Mutating a minibinder against a RuvA C-terminal domain-containing protein

The target is the Holliday junction DNA helicase RuvA C-terminal domain-containing protein from a Hyphomicrobiales bacterium.

Target sequence: MIGFFSVKELGNHIGSGDEKSICSAPGVGAKVAKRIITELKDVYSDQSNNYYDEALTKRNSINSALINLGYSRTEALNLIQKIKSDINDGASIEDLIKEALRRSD

Starting minibinder sequence: SMRERNREVLEGFAEYFARELGEDSKAYKRAKKILEKVRRGEASEEEIRREIRSIARENTDAAVEFLLEFPKKYFLRNN

Predicted starting complex, target first:
């Protein structure tokens, strides 16, 4: 269970200002969490909130397209993993599907 | 069924390519050719899937636009 959460969840917490979740980490009190959010929010809010919401939408759209092309759920997940950095970098949905198709060869 | 979905994808490709690219386009002619083979029962399910992917790779812009619309249009038919 614990091993299934990614570092990207932390970036989402910073970008959304979720002080409570950050405080759950050992050695991180409210003052430290607030400073982390204050100093990093511009970086993560400009990139991560839009990227996480948009990236989730893109991932769902790409998964649906791959399923309709006849890929299994496992095959679709593997392809999405191969393009994960491009999703995070804000590539268009069209470019992402094109890249997934290219890599499936 | 998977076979029925793949046939519907091919029919959608043909319809979309004819509308957006024209009936003279290579994309339309290719989609129509494999769809006719499917209707004659001459294509295995694996061959159909491979052709769908190949058409998408060769005509990526149009195929991608259709695939993004396909789940909305056929949502009630997919489980």
């Amino acid at each position: 269970m614990i091993g299934f959460f990614s570092v990207k969840e932390l970036g989402n917490h910073i970008g959304s200002g979720d002080e409570k979740s950050i405080c759950s980490a050992p050695g991180v009190g409210a003052k430290v969490a607030k400073r982390i959010i204050t100093e990093l929010k511009d970086v993560y809010s400009d990139q991560s909130n839009n990227y996480y919401d948009e990236a989730l939408t893109k991932r769902n759209s790409i998964n649906s397209a791959l399923i309709n092309l006849g890929y299994s759920r496992t095959e679709a997940l593997n392809l999405i993993q191969k393009i994960k950095s491009d999703i995070n970098d804000g590539a268009s949905i069209e470019d992402l599907i094109k890249e997934a198709l290219r890599r499936s060869d | 069924s998977m076979r029925e979905r793949n046939r519907e994808v091919l029919e959608g490709f043909a319809e979309y390519f004819a509308r957006e690219l024209g009936e003279d386009s290579k994309a339309y002619k290719r989609a129509k050719k494999i769809l006719e083979k499917v209707r004659r029962g001459e294509a295995s399910e694996e061959e159909i899937r491979r052709e769908i992917r190949s058409i998408a790779r060769e005509n990526t812009d149009a195929a991608v636009e259709f695939l993004l619309e396909f789940p909305k249009k056929y949502f009630l038919r997919n489980n």

Every structure and binding outcome here is predicted by computation, and none has been measured.

The first variant, I52F/N78H, comes out behind the starting design in the prediction. Binder Ile52, in helix 3, rests against target Leu69, while the loop residue Asn78 makes no lasting contact. The variant cannot be placed reliably on the target. An aromatic ring may be too bulky beside Leu69, but the mutations are not tested separately. The starting design remains the parent, the best design so far, from which each variant is made.

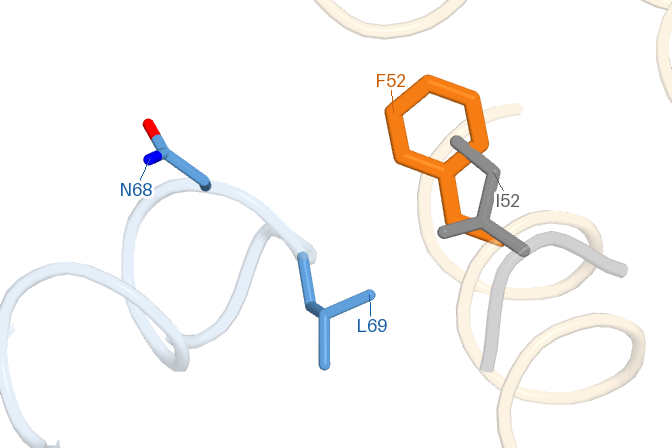
I52F near target Asn68 and Leu69, with the old side chain gray, the new one orange and target residues blue. Here and below, any dashes link polar atoms that lie close in one sampled model; the description keeps to bonds found in a majority of the models.

R53W is predicted to impair binding. Binder Arg53, in helix 3, hydrogen-bonds to the backbone of target Leu69 and Gly70 and lies against Tyr71. With tryptophan, no dependable arrangement emerges. A rigid ring probably cannot reproduce the bonds of a long, flexible arginine, and the mutation is dropped.

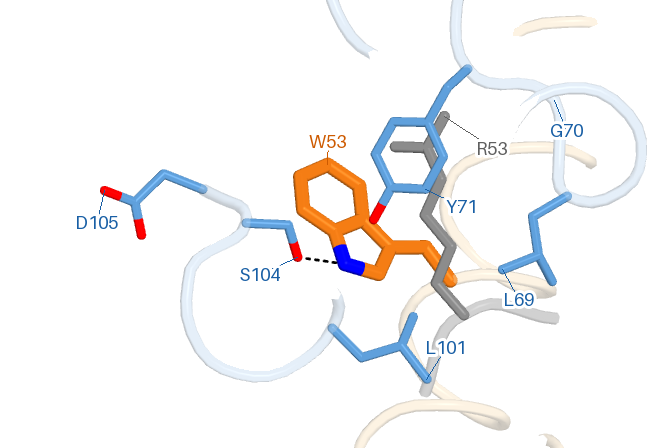
R53W with target Leu69, Gly70, Tyr71, Leu101, Ser104 and Asp105.

V9I/R49E scores below the parent and is discarded. Binder Val9, in helix 1, only grazes target Asn68, and binder Arg49, in helix 3, leans on target Gly70. The variant's placement is too uncertain to show new contacts. Reversing a charge at the interface is a plausible cause, though V9I cannot be excluded.

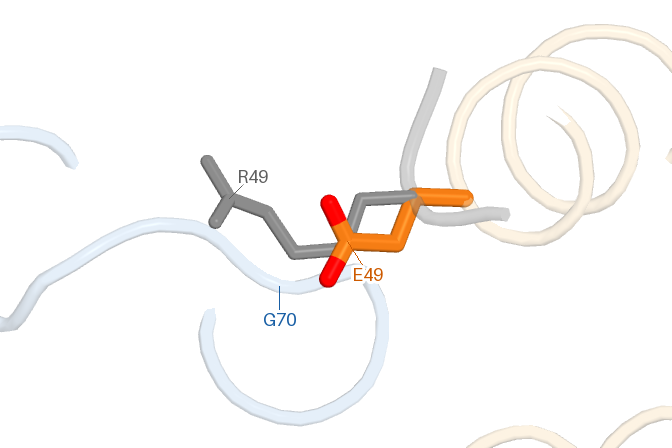
R49E beside target Gly70.

A56N is predicted to destabilize the complex. Binder Ala56, in helix 3, is just within reach of target Leu69, and the variant finds no convincing position. A larger, polar amide may fit poorly against a leucine side chain, which offers no hydrogen-bond partner. Alanine stays.

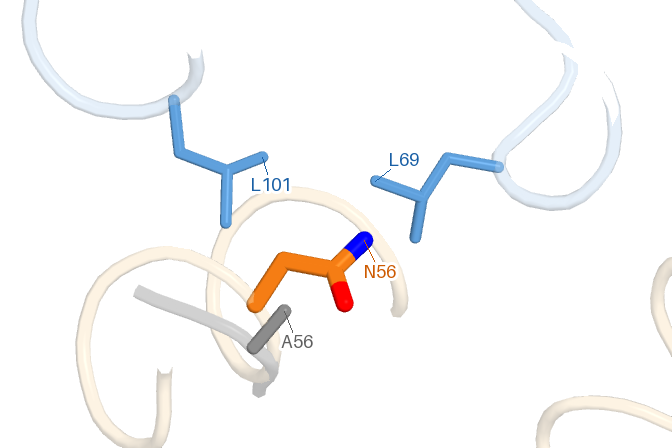
A56N, laid onto the parent's pose, with target Leu69 and Leu101.

R49S/I52L scores about level with the parent, which is retained. Binder Ser49 still touches target Gly70 and adds a hydrogen bond to its backbone, while Leu52 takes over the contact with target Leu69. Binder Phe13 and Ala56 also settle against Leu69, but binder Arg53 loses its bonds to the target backbone and Arg5 leaves target Ile67. The gains and losses may cancel.

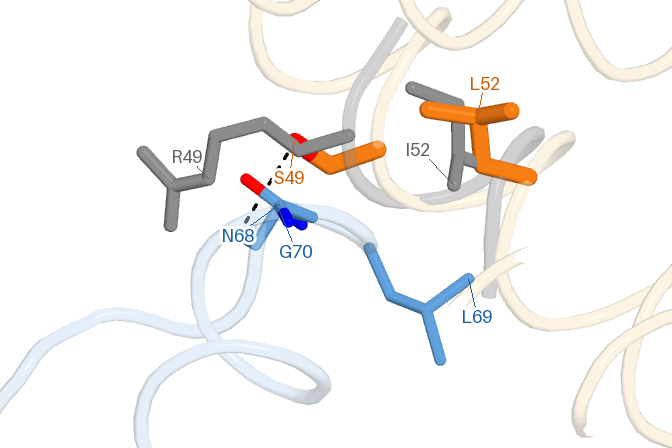
R49S/I52L with target Asn68, Leu69 and Gly70, the old binder laid onto the new pose.

R49A/D61M is predicted to be harmless, without improving on the parent. Binder Ala49 keeps the contact with target Gly70. In helix 4, binder Asp61 has a salt bridge to target Lys98, whereas Met61 lies against target Glu94 and bonds to it through its own backbone. Binder Arg53 and Arg57 also reach target Leu101, perhaps offsetting the lost charge pair. Neither mutation is kept.

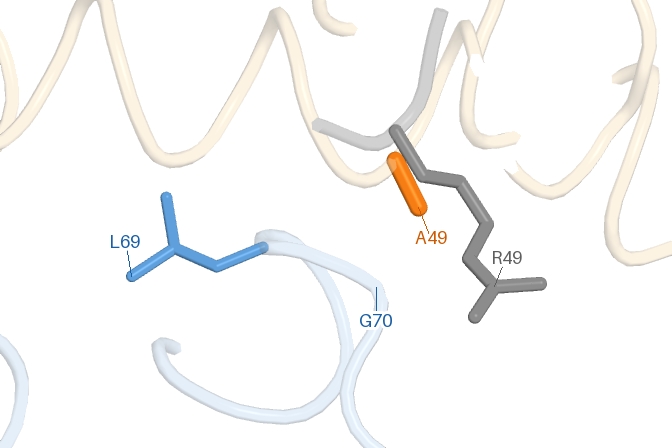
R49A near target Leu69 and Gly70.

With V9Y, predicted binding is essentially unchanged. Where valine only brushes target Asn68, the longer binder Tyr9 hydrogen-bonds to its backbone. The binder shifts, and its Arg53 gains a salt bridge to target Glu75 but loses a bond to target Leu69. Contacts with target Ile67 and Ile93 also go. An extra hydrogen bond need not bring a net gain, and the parent stands.

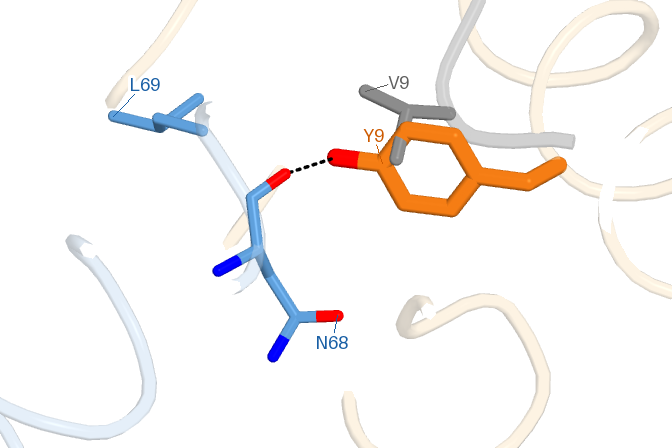
V9Y with target Asn68 and Leu69.

N6Y comes out ahead in the prediction and becomes the parent. Binder Asn6, in helix 1, scarcely meets target Asn68, whereas Tyr6 lies against target Gly70, whose lack of a side chain leaves backbone open to a flat ring. The binder shifts, and its Arg49 now hydrogen-bonds to the Gly70 backbone and forms a salt bridge with target Glu75. Binder Arg57 loses its bond to target Ser104, and Arg5 leaves target Ile67. The benefit may come from both the ring and the better-placed Arg49.

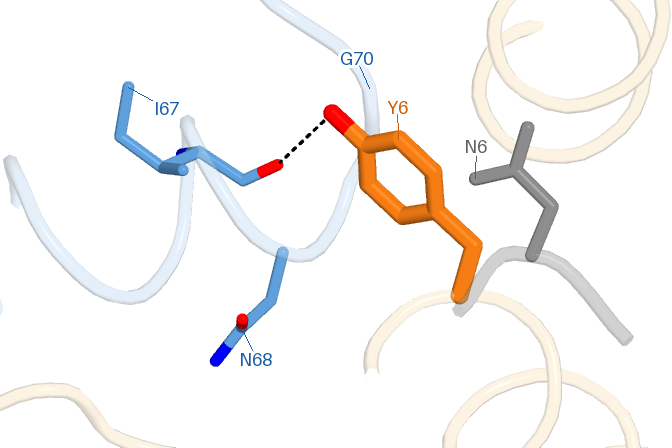
N6Y with target Ile67, Asn68 and Gly70.

R57K/F75L scores far above the parent, and both mutations are carried forward. In helix 3, binder Arg57 rests against target Asp105, while Lys57 instead hydrogen-bonds to the backbone of target Ser104. In the binder's C-terminal loop, Phe75 touches target Ala65, and Leu75 reaches both Ala65 and Ser61. Binder Thr60 also gains contact with target Leu101, and binder Tyr74 with target Asn68. Leucine may fit this helix surface more snugly than a ring, but either mutation could contribute.

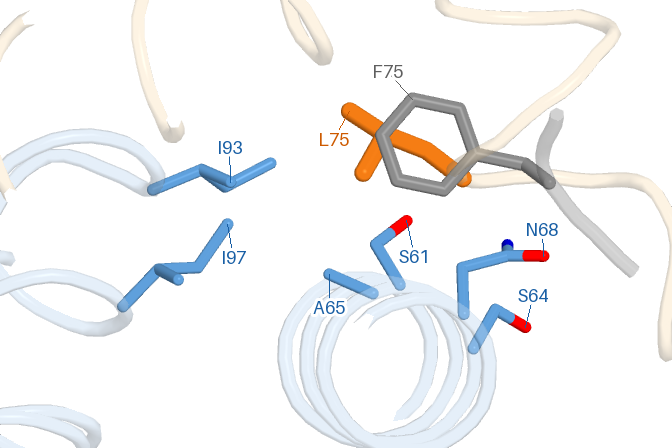
F75L with target Ser61, Ser64, Ala65, Asn68, Ile93 and Ile97.

I52L/L75K is predicted to be very harmful and is rejected. Binder Leu52 preserves the contact with target Leu69, but Lys75 holds neither target Ser61 nor Ala65, and packing against target Lys98 and Leu101 diminishes. Since I52L was tolerated alongside R49S, suspicion falls on the charged lysine replacing a hydrophobic side chain.

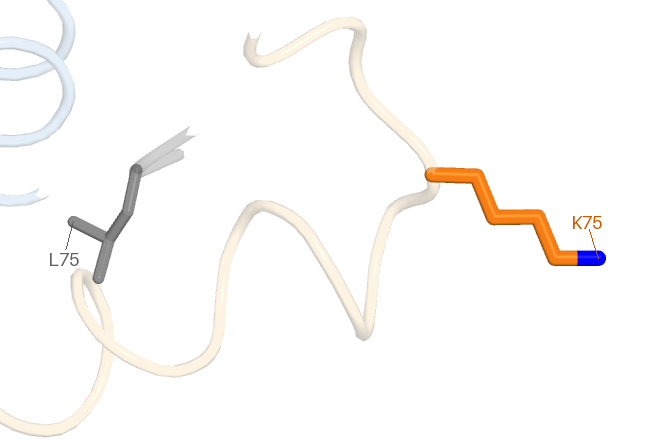
L75K, with the old binder laid onto the new pose and no target residue close enough to draw.

K57R/L76F comes out about even in the prediction, leaving the parent in place. Like lysine, binder Arg57 bonds to the backbone of target Ser104, and it adds further contact with that residue. Binder loop position 76 only skims target Ser61 with either side chain. Restoring arginine at little apparent cost suggests that F75L drove the earlier gain, although L76F clouds the comparison.

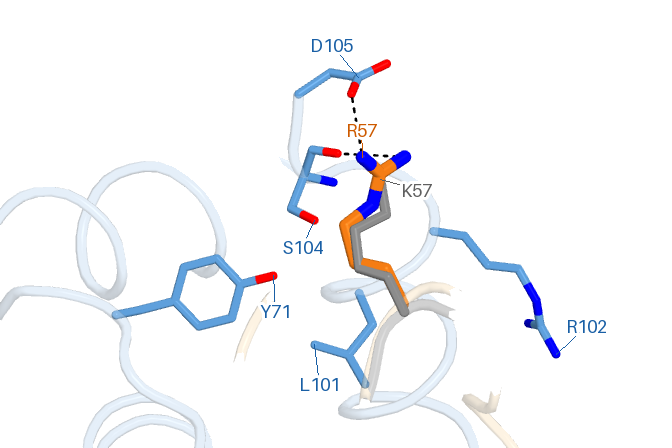
K57R with target Tyr71, Leu101, Arg102, Ser104 and Asp105.

Y74F is predicted to be neutral and is not adopted. In the binder's loop, either residue lies against target Asn68 and hydrogen-bonds to it through the binder backbone. Neither interaction needs the tyrosine hydroxyl, which probably explains the tolerance.

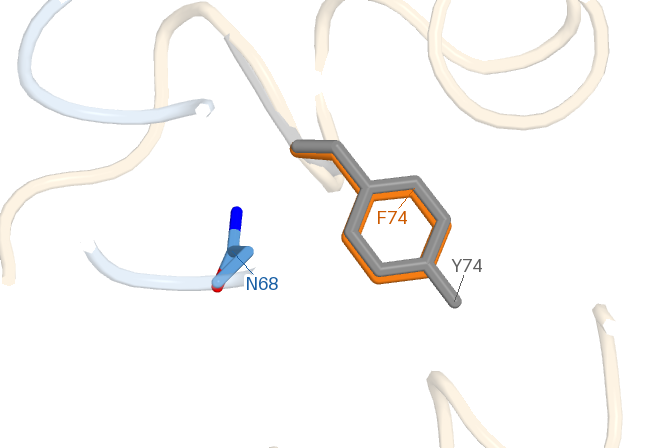
Y74F beside target Asn68.

A63T scores much the same as the parent. Binder Ala63, in helix 4, has no consistent target partner, whereas Thr63 reaches target Leu69. Binder Tyr74 gains a backbone bond to target Ser64, but binder Asp61 and Leu67 lose their packing against target Lys98 and Ala65, respectively. The trade appears even, and alanine is retained.

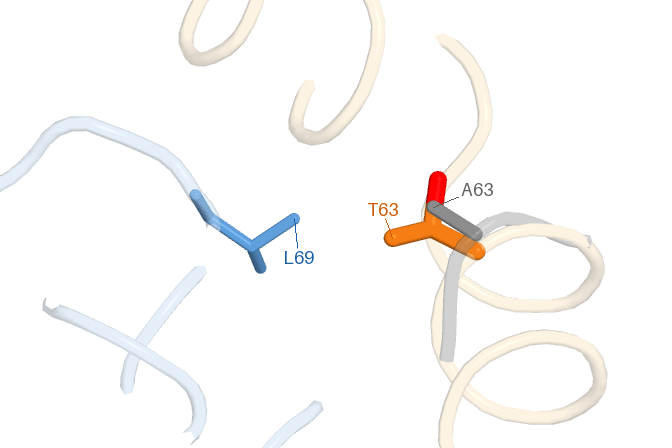
A63T next to target Leu69.

L75Q is predicted to destabilize the complex severely, so leucine stays. Binder Gln75 loses leucine's hold on target Ser61 and Ala65. The losses spread, with binder Phe13 leaving target Leu69 and binder Leu67 leaving target Ala65. This single mutation isolates position 75, and suggests that its hydrophobic side chain anchors the loop in a way that a polar one of similar size cannot.

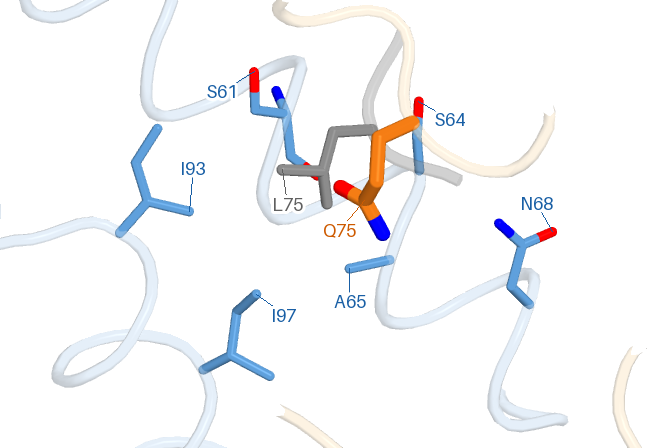
L75Q with target Ser61, Ser64, Ala65, Asn68, Ile93 and Ile97.

R5P/L75M falls far behind in the prediction and is set aside. Binder Arg5, in helix 1, touches and hydrogen-bonds to target Asn68, and Pro5 does neither. Binder Met75, though hydrophobic, loses the contacts with target Ser61 and Ala65. Proline may disturb the helix, and methionine lacks leucine's branched shape, but their effects cannot be separated.

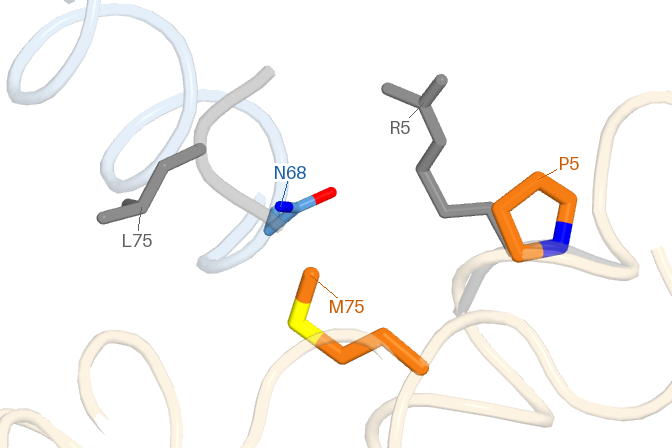
R5P/L75M with target Asn68, the old binder laid onto the new pose.

R49V is predicted to impair binding greatly, and the parent is kept. Binder Val49 still touches target Gly70, but loses arginine's hydrogen bond there and its salt bridge to target Glu75, and the binder shifts. Serine and alanine were tolerated here in double mutants of the starting design, where Arg49 made neither bond. The arginine seems to have become more important once N6Y moved the binder.

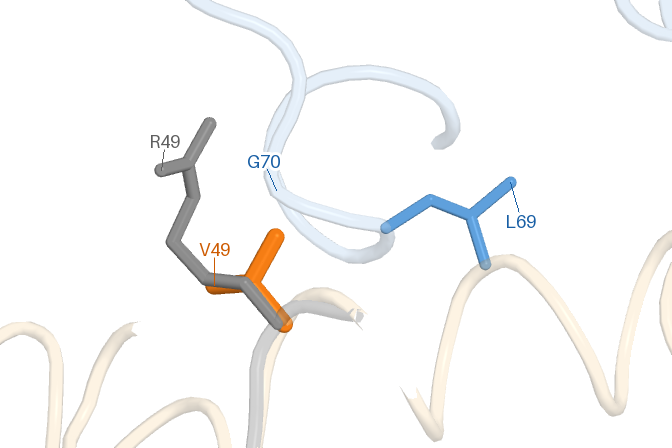
R49V with target Leu69 and Gly70, the old binder laid onto the new pose.

I52L/T60I is predicted to improve binding and becomes the parent. Binder Leu52 touches target Gly70 as well as Leu69. In helix 4, binder Ile60 keeps threonine's contacts with target Lys98 and Leu101 and extends to Arg102. Isoleucine plausibly suits both the leucine and the hydrocarbon stems of the charged residues. I52L brought no gain in its earlier pairings, which points toward T60I, but neither is tested alone.

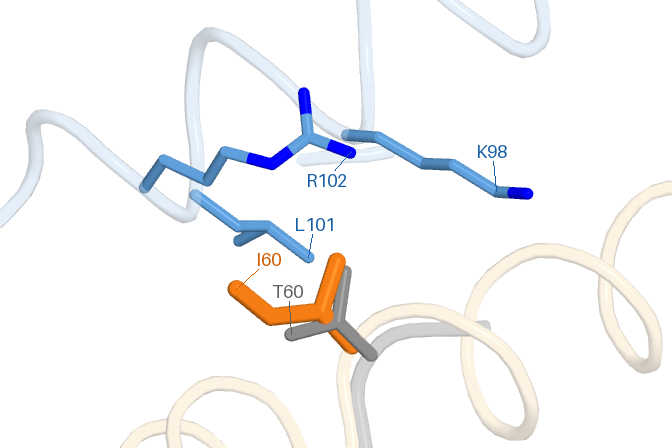
T60I with target Lys98, Leu101 and Arg102.

The best design overall carries N6Y/I52L/R57K/T60I/F75L. It comes out far ahead of the starting design in the prediction, with a confidently modelled interface.

Final sequence: SMRERYREVLEGFAEYFARELGEDSKAYKRAKKILEKVRRGEASEEEIRRELRSIAKENIDAAVEFLLEFPKKYLLRNN

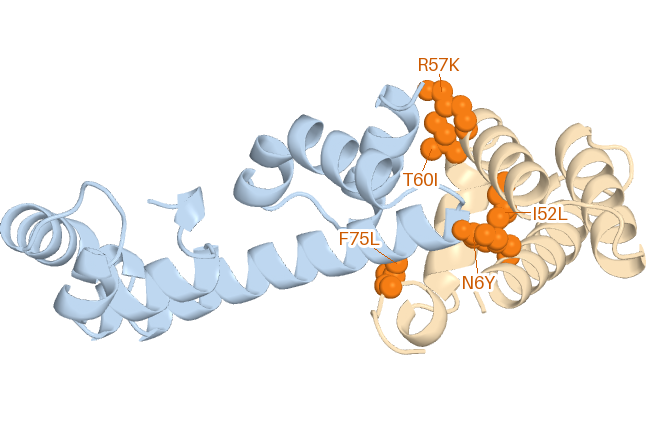
The final complex, with the target pale blue, the binder pale orange and side chains that differ from the start as orange spheres.

The predictions favor a binder that surrounds target Leu69 and Gly70 with well-fitted side chains. Binder Phe13, Leu52, Ala56 and Leu67 give Leu69 a nonpolar surround, and binder Tyr6 covers Gly70. Arginines supply polar contacts nearby: binder Arg5 to target Asn68, binder Arg53 to the Gly70 backbone, and binder Arg49 to that backbone and target Glu75. Along the target's last helix, the favored design places hydrophobic Ile60 and Val64, pairs Asp61 with target Lys98, and offers the target backbone a basic residue at position 57. In the binder's loop, either tyrosine or phenylalanine serves at 74, while leucine is the favored residue among those tried at 75.

The predictions argue against a polar side chain at binder position 75, asparagine at 56, tryptophan at 53, and valine at 49 once the salt bridge has formed. Phenylalanine at 52, glutamate at 49, proline at 5 and methionine at 75 also look unfavorable, though each is seen only alongside another mutation.